Client: My target is an excisionase family DNA binding protein from Pseudomonadota: MGTLVTVDINGAADMMKVHPKTILDLIRDGVLPAARIGRAYVLLSKDVLDYVQQQITNQTAERLAIQGRQIRPPDKRPRRTRRSPPNL

My starting nanobody is: EVQLVESGGGVVQPGGSLRLSCAASGFGTRIDIMYWYRQAAGIERELIASITYFGATKYVDSVKGRFTISRDNSENTMYLQMNSLRAEDTGLYYCTAKQAYIDPLGDLRYYEYWGQGTLVTVSS

How does it sit?

Consultant: Every structure and outcome here comes from computational prediction, so real binding may differ. Numbering runs sequentially along each chain. In the binder's CDR1, Thr29 rests against the target's helical Gln54 and Asn58, Arg30 hydrogen-bonds to target Gln54 and the Val31 backbone, and Asp32 touches Val31. In CDR2, Thr52 and Phe54 meet a target loop at Gly30 and Pro33, respectively. CDR3 contacts target Thr22, Asp25, Leu26, Asp29, Val31 and Gln55. This design is our initial reference, the best so far.

Client: Binder Thr52 and Phe54 lie against target Gly30 and Pro33. What about Thr52→Ser with Phe54→Tyr?

Consultant: Predicted affinity is lower. The pose shifts, and Ser52 only grazes Gly30, while Tyr54 stays on Pro33. Losing threonine's methyl may loosen the fit, though either substitution could be responsible.

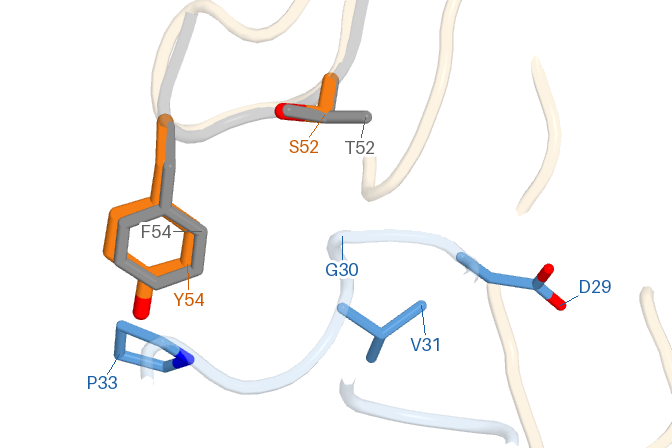
Thr52→Ser and Phe54→Tyr near target Gly30 and Pro33, with the old binder overlaid on the new pose, old side chains gray, new ones orange and target residues blue. Throughout, dashed lines are the polar contacts of just the one model drawn; the discussion ignores those that don't recur across predictions.

Client: And Gly28→Ile, Pro104→Ala and Leu108→Ala? Only Leu108 has steady contacts, with target Asp25 and Leu26.

Consultant: These are expected to help, and this candidate becomes the reference. In a shifted pose, Ile28 brushes target Thr57, Asn58 and Ala61, Ala108 keeps Leu26, and Ala104 stays unengaged. Binder Ile102 gains target Val18. Plausibly, isoleucine adds surface against the helix while alanine removes hydrophobic bulk beside charged Asp25.

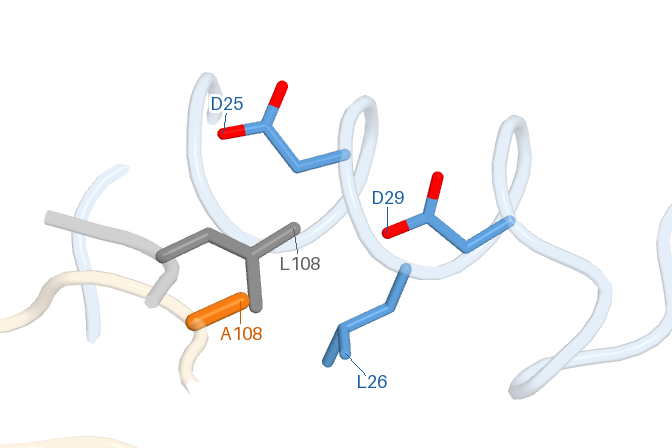
Leu108→Ala beside target Asp25, Leu26 and Asp29.

Client: What of Thr29→Trp and Ala104→Trp? Thr29 now touches target Gln54, Thr57 and Asn58, while Ala104 has no steady partner.

Consultant: The pair is predicted to impair binding. Trp29 loses Thr57, and Trp104 finds no lasting contact. A bulky indole probably suits this polar helix face less well than threonine.

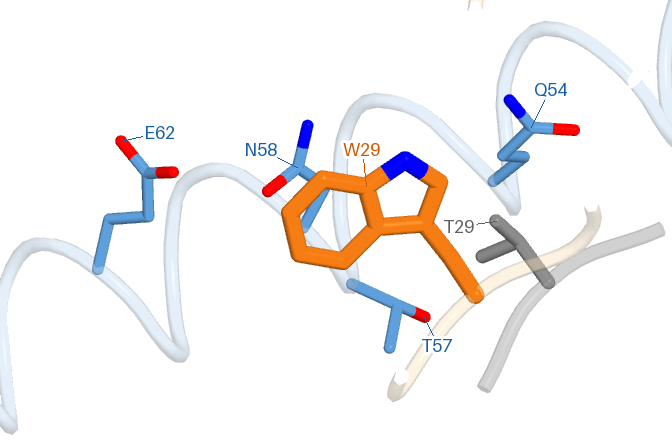
Thr29→Trp beside target Gln54, Thr57 and Asn58.

Client: Consider Phe54→Tyr with Tyr111→Arg. Phe54 rests on target Pro33, and Tyr111 skims target Asn58, Glu62, Arg79 and Arg80.

Consultant: Predicted affinity is much lower. The binder moves, Tyr54 adds target Asp47, and Arg111 grazes only Asn58. A hydroxyl may be costly to bury, or the target's arginines may repel the new charge.

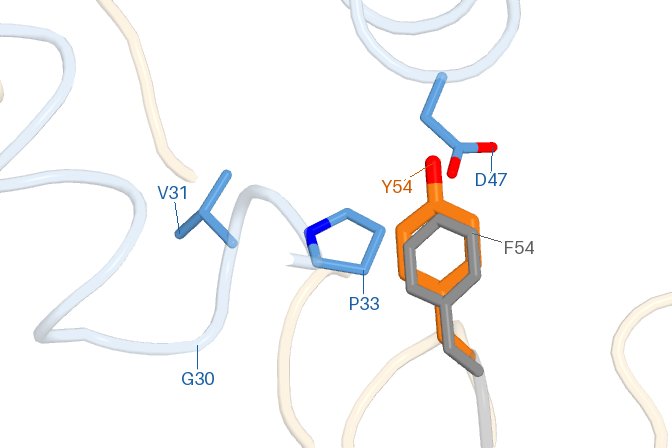
Phe54→Tyr near target Pro33 and Asp47.

Client: Suppose Phe54→Asn and Tyr111→Arg come with Glu112→Asp? Glu112 lightly touches target Arg82 and Arg83.

Consultant: That is predicted to be strongly deleterious. Asn54 still meets target Pro33, but the pose changes and neither Arg111 nor Asp112 holds a contact. Binder Thr29 loses target Gln54, and binder Thr52 loses target Gly30. A small amide is probably a poor replacement for an aromatic ring against proline.

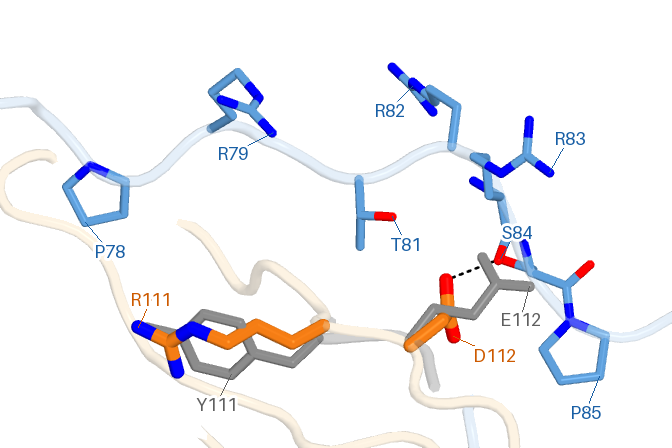
Tyr111→Arg and Glu112→Asp near target Arg79, Arg82 and Arg83.

Client: How about Thr29→Asp and Arg109→Pro? Thr29 spans target Gln54, Thr57 and Asn58, and Arg109 brushes target Thr81.

Consultant: This candidate is far less likely to bind, by the model. Asp29 retains only Gln54, and Pro109 grazes target Arg80. Binder Ile102 trades target Val18 and Thr22 for Met16 and Tyr51. Reduced helix coverage or a proline-constrained CDR3 could explain it.

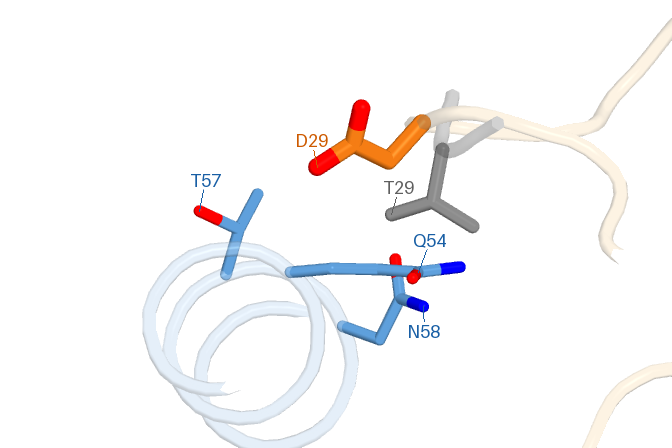
Thr29→Asp beside target Gln54, Thr57 and Asn58.

Client: What about Ile28→Phe, Phe54→Tyr and Glu112→Asp? On the target, Ile28 skims Thr57, Asn58 and Ala61, Phe54 meets Pro33, and Glu112 brushes Arg82 and Arg83.

Consultant: They are expected to hurt considerably. Phe28 misses Thr57, and binder Thr29 loses target Gln54, while Tyr54 and Asp112 keep the old partners. The ring at 28 may displace CDR1, though the other substitutions also appear in earlier setbacks.

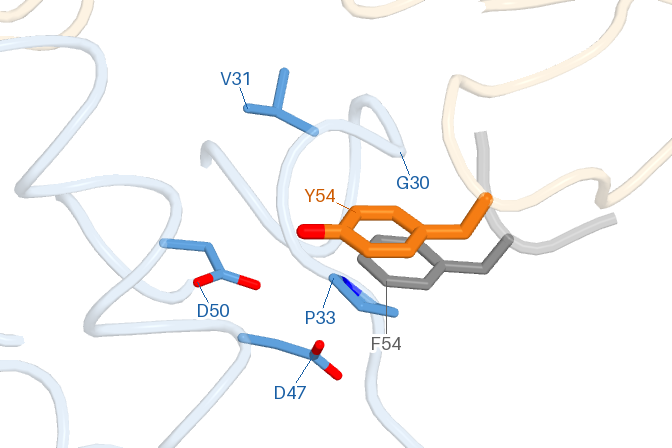
Phe54→Tyr near target Pro33, Asp47 and Asp50.

Client: And the reversions Ile28→Gly and Ala108→Leu? Ile28 grazes that same target helix, and Ala108 contacts target Leu26.

Consultant: Predicted affinity is far lower. Gly28 has no steady contact, Leu108 regains target Asp25, and binder Ile102 loses target Val18. Since Ala104 remains, the earlier gain seems to come from Ile28, Ala108 or both.

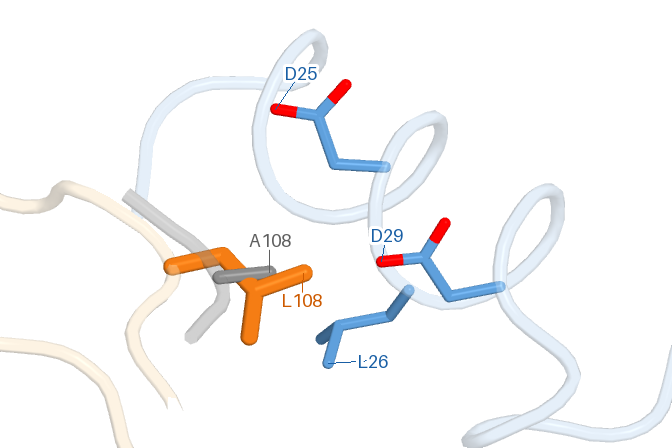
Ala108→Leu beside target Asp25, Leu26 and Asp29.

Client: Take Phe54→Tyr, Ile102→Val and Tyr110→Phe. On the target, Phe54 touches Pro33, Ile102 touches Val18 and Thr22, and Tyr110 lies against Val31 and Asp29, hydrogen-bonding to the latter.

Consultant: The combination is predicted to be deleterious. The pose shifts, Tyr54 adds target Asp47, and the shorter Val102 loses Val18. Phe110 keeps both neighbors but lacks the hydroxyl for the hydrogen bond, a likely contributor.

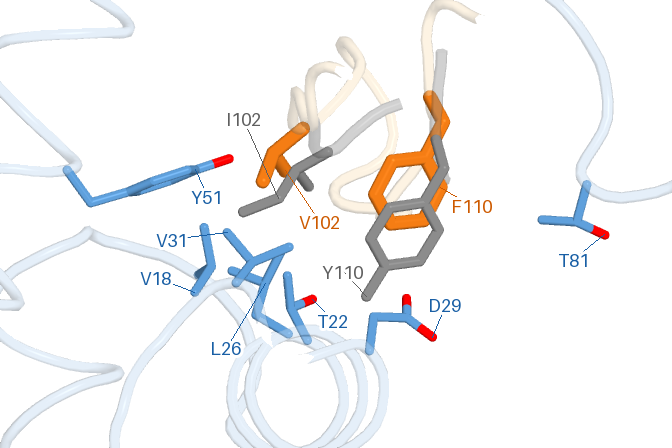
Tyr110→Phe and Ile102→Val near target Val18, Thr22, Asp29 and Val31.

Client: What do Ile33→Thr and Glu112→Asp do? Both residues make only glancing contacts, Ile33 with target Asp29 and Glu112 with target Arg82 and Arg83.

Consultant: They are expected to hurt. Thr33 still brushes Asp29, while Asp112 grazes target Thr81, which binder Tyr110 also picks up. Binder Ile102 loses target Val18 and Thr22, suggesting an indirect disturbance of CDR3.

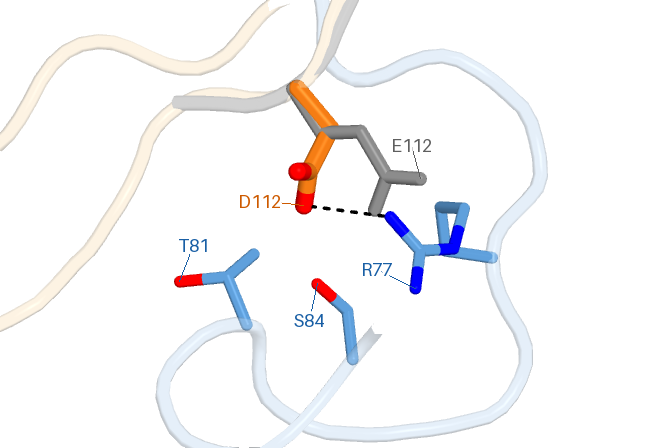
Glu112→Asp near target Arg77, Thr81 and Ser84, with the old binder overlaid on the new pose.

Client: How about Tyr101→Asn and Tyr113→His? Tyr101 leans on target Arg80, and Tyr113 has no steady contact.

Consultant: Predicted affinity is higher, making this the reference. Asn101 lightly touches target Tyr51, Gln55 and Asn58, while His113 stays unengaged. Binder Ala100 gains a backbone hydrogen bond to Tyr51. Binder Ile102 trades target Val18 and Thr22 for Met16 and Tyr51, and binder Tyr110 loses target Val31. The smaller, polar asparagine may let CDR3 settle against the helix, though its effect is not isolated.

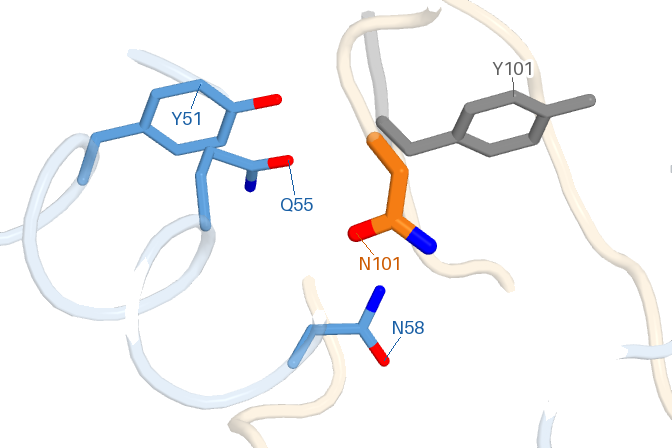
Tyr101→Asn near target Tyr51, Gln55 and Asn58, with the old binder overlaid on the new pose.

Client: And Arg109→Ser with Tyr111→Lys? Neither residue steadily touches the target in this reference.

Consultant: The pair is predicted to be neutral. Neither replacement finds a partner, though the pose shifts and binder Tyr35 loses target Pro85. Lying outside the interface probably gives these positions some freedom.

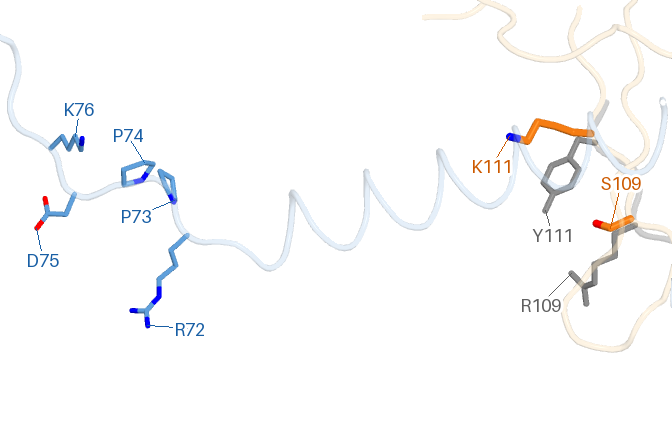
Arg109→Ser and Tyr111→Lys with target Arg72 through Lys76.

Client: What about Ile28→Pro with Tyr111→Arg? Ile28 still skims target Thr57, Asn58 and Ala61, and Tyr111 is unengaged.

Consultant: By the model, this candidate is less likely to bind. Pro28 grazes only Thr57, and Arg111 stays free. In the altered pose, binder Asn101 hydrogen-bonds to Asn58 and binder Tyr35 loses target Pro85. With lysine tolerated at 111, proline's shorter reach and rigid backbone are the likelier cause.

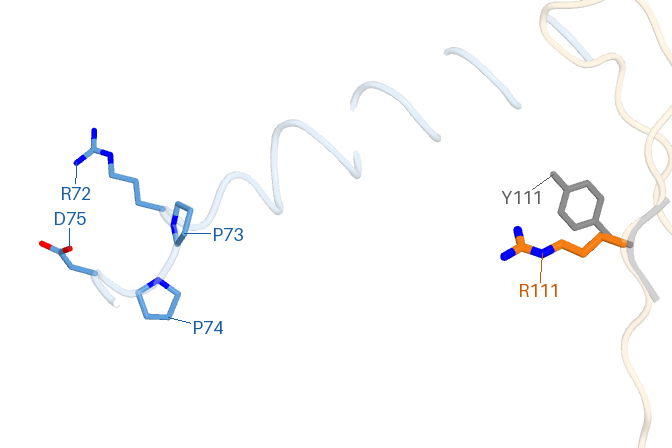
Tyr111→Arg with target Arg72 through Asp75.

Client: Consider Ile28→Phe, Thr52→Gln and Arg109→Met. Ile28 brushes the target helix, Thr52 meets target Gly30, and Arg109 has no steady partner.

Consultant: These are predicted to impair binding severely. Phe28 leaves the helix, while Gln52 keeps Gly30. Met109 lies along target Arg80, Thr81 and Arg82, and binder Asp103 and Asp107 form salt bridges with Arg82. Contacts with this possibly flexible tail apparently cannot offset a poorer fit elsewhere.

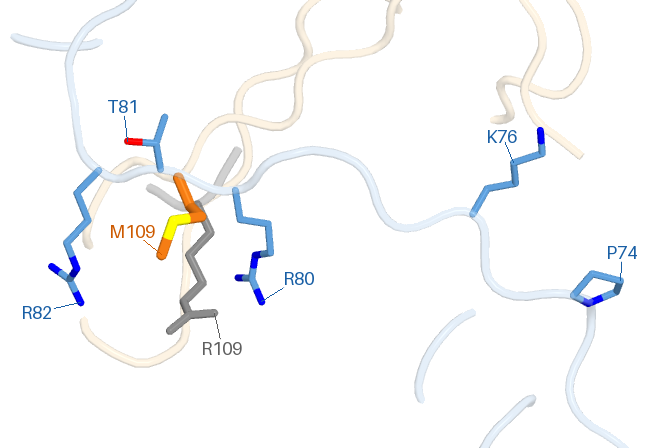
Arg109→Met near target Arg80, Thr81 and Arg82.

Client: And Tyr35→Glu, Ala108→Gly and Tyr111→Asn? Tyr35 rests on target Pro85, Ala108 now grazes target Thr22 and Leu26, and Tyr111 is free.

Consultant: Much lower affinity is predicted. None of the replacements holds a contact. As the pose shifts, binder Thr29 gains a hydrogen bond to target Asn58, but binder Ile102 no longer nestles against target Met16 and Gln55. Glycine may loosen CDR3, or losing Tyr35's ring may remove support for it.

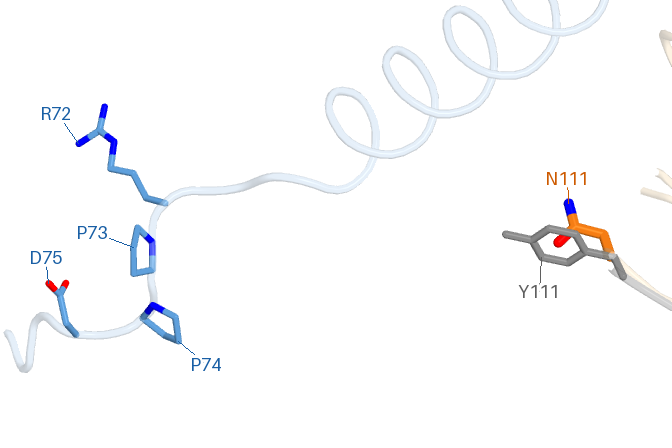
Tyr111→Asn with target Arg72 through Asp75.

Client: What of Gly26→Ala, Gly106→Leu and Glu112→Arg? Only Gly106 has a steady contact, a backbone hydrogen bond to target Thr22.

Consultant: Binding is far less likely, by the model. No reliable arrangement emerges, so contacts cannot explain it. One guess is that leucine disrupts a close approach or turn that glycine permits.

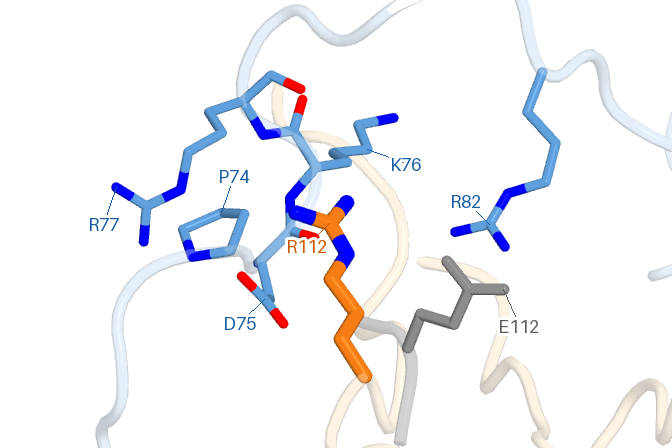
Glu112→Arg near target Lys76, Arg77 and Arg82, with the candidate overlaid on the reference pose.

Client: How about Lys98→Arg and Tyr111→Gln? Lys98 hydrogen-bonds to target Ser84, and Tyr111 has no partner.

Consultant: Predicted affinity is about the same. Neither new residue engages the target, and binder Tyr35 loses target Pro85. Those tail contacts therefore seem to contribute little.

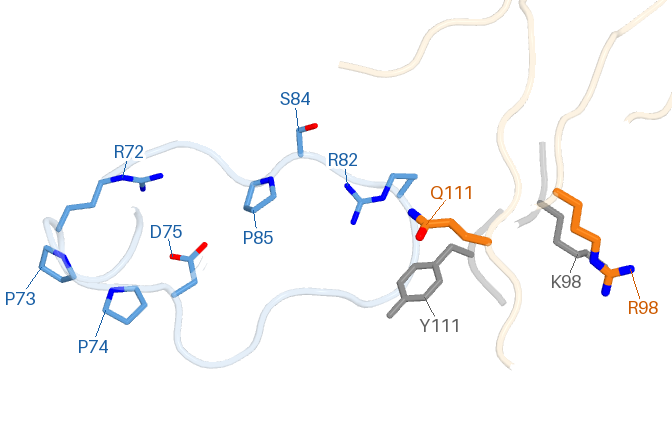
Lys98→Arg and Tyr111→Gln with target Pro74, Ser84 and Pro85.

Client: And Asp32→Trp with Tyr110→Gln? Asp32 touches target Val31, while Tyr110 lies against and hydrogen-bonds to target Asp29.

Consultant: They are expected to hurt greatly. The binder cannot be placed with confidence, so any reason is tentative. Tryptophan may crowd Val31, and glutamine may fail to replace tyrosine's ring and reach.

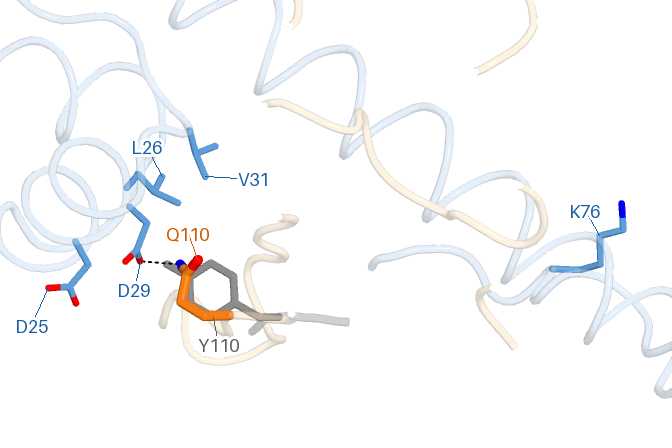
Tyr110→Gln near target Leu26, Asp29 and Val31.

Client: Which design comes out best?

Consultant: The one carrying Gly28→Ile, Tyr101→Asn, Pro104→Ala, Leu108→Ala and Tyr113→His. Its interface is confidently modelled, and its predicted affinity is much higher than the starting design's: EVQLVESGGGVVQPGGSLRLSCAASGFITRIDIMYWYRQAAGIERELIASITYFGATKYVDSVKGRFTISRDNSENTMYLQMNSLRAEDTGLYYCTAKQANIDALGDARYYEHWGQGTLVTVSS

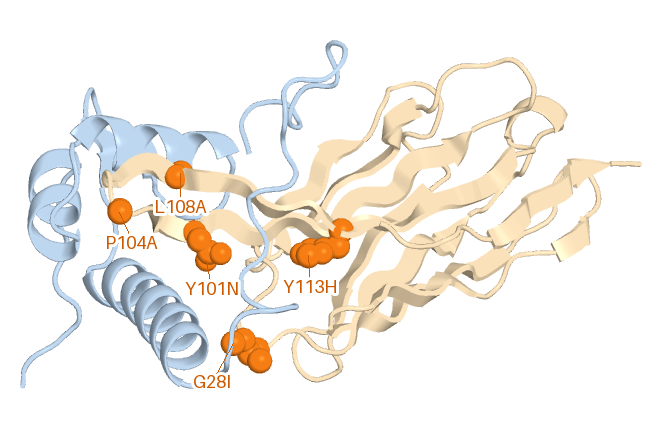
The final complex, with the target pale blue, the binder pale orange and side chains that differ from the start as orange spheres.

Client: So what does this target want from a binder?

Consultant: The predictions favor a close fit to the target's helices and its Gly30 to Pro33 loop. In the binder's CDR1, that means aliphatic Ile28 and small, polar Thr29 along the helix, with Arg30 hydrogen-bonding and Asp32 beside target Val31. In CDR2, it means compact Thr52 and aromatic Phe54 against the loop.

In CDR3, they favor backbone hydrogen bonds from Ala100, Ile102 and Gly106, a modest polar residue at 101, hydrophobic Ile102 against target Met16 and Tyr51, small Ala108, and Tyr110's hydroxyl toward target Asp29. Binder positions 98, 109 and 111 tolerate some changes.

They disfavor bulk at binder positions 29, 32 and 106, added polarity at 54, and trading helix contacts for the target's arginine-rich tail. Because every candidate combines substitutions, each single-position preference remains an inference.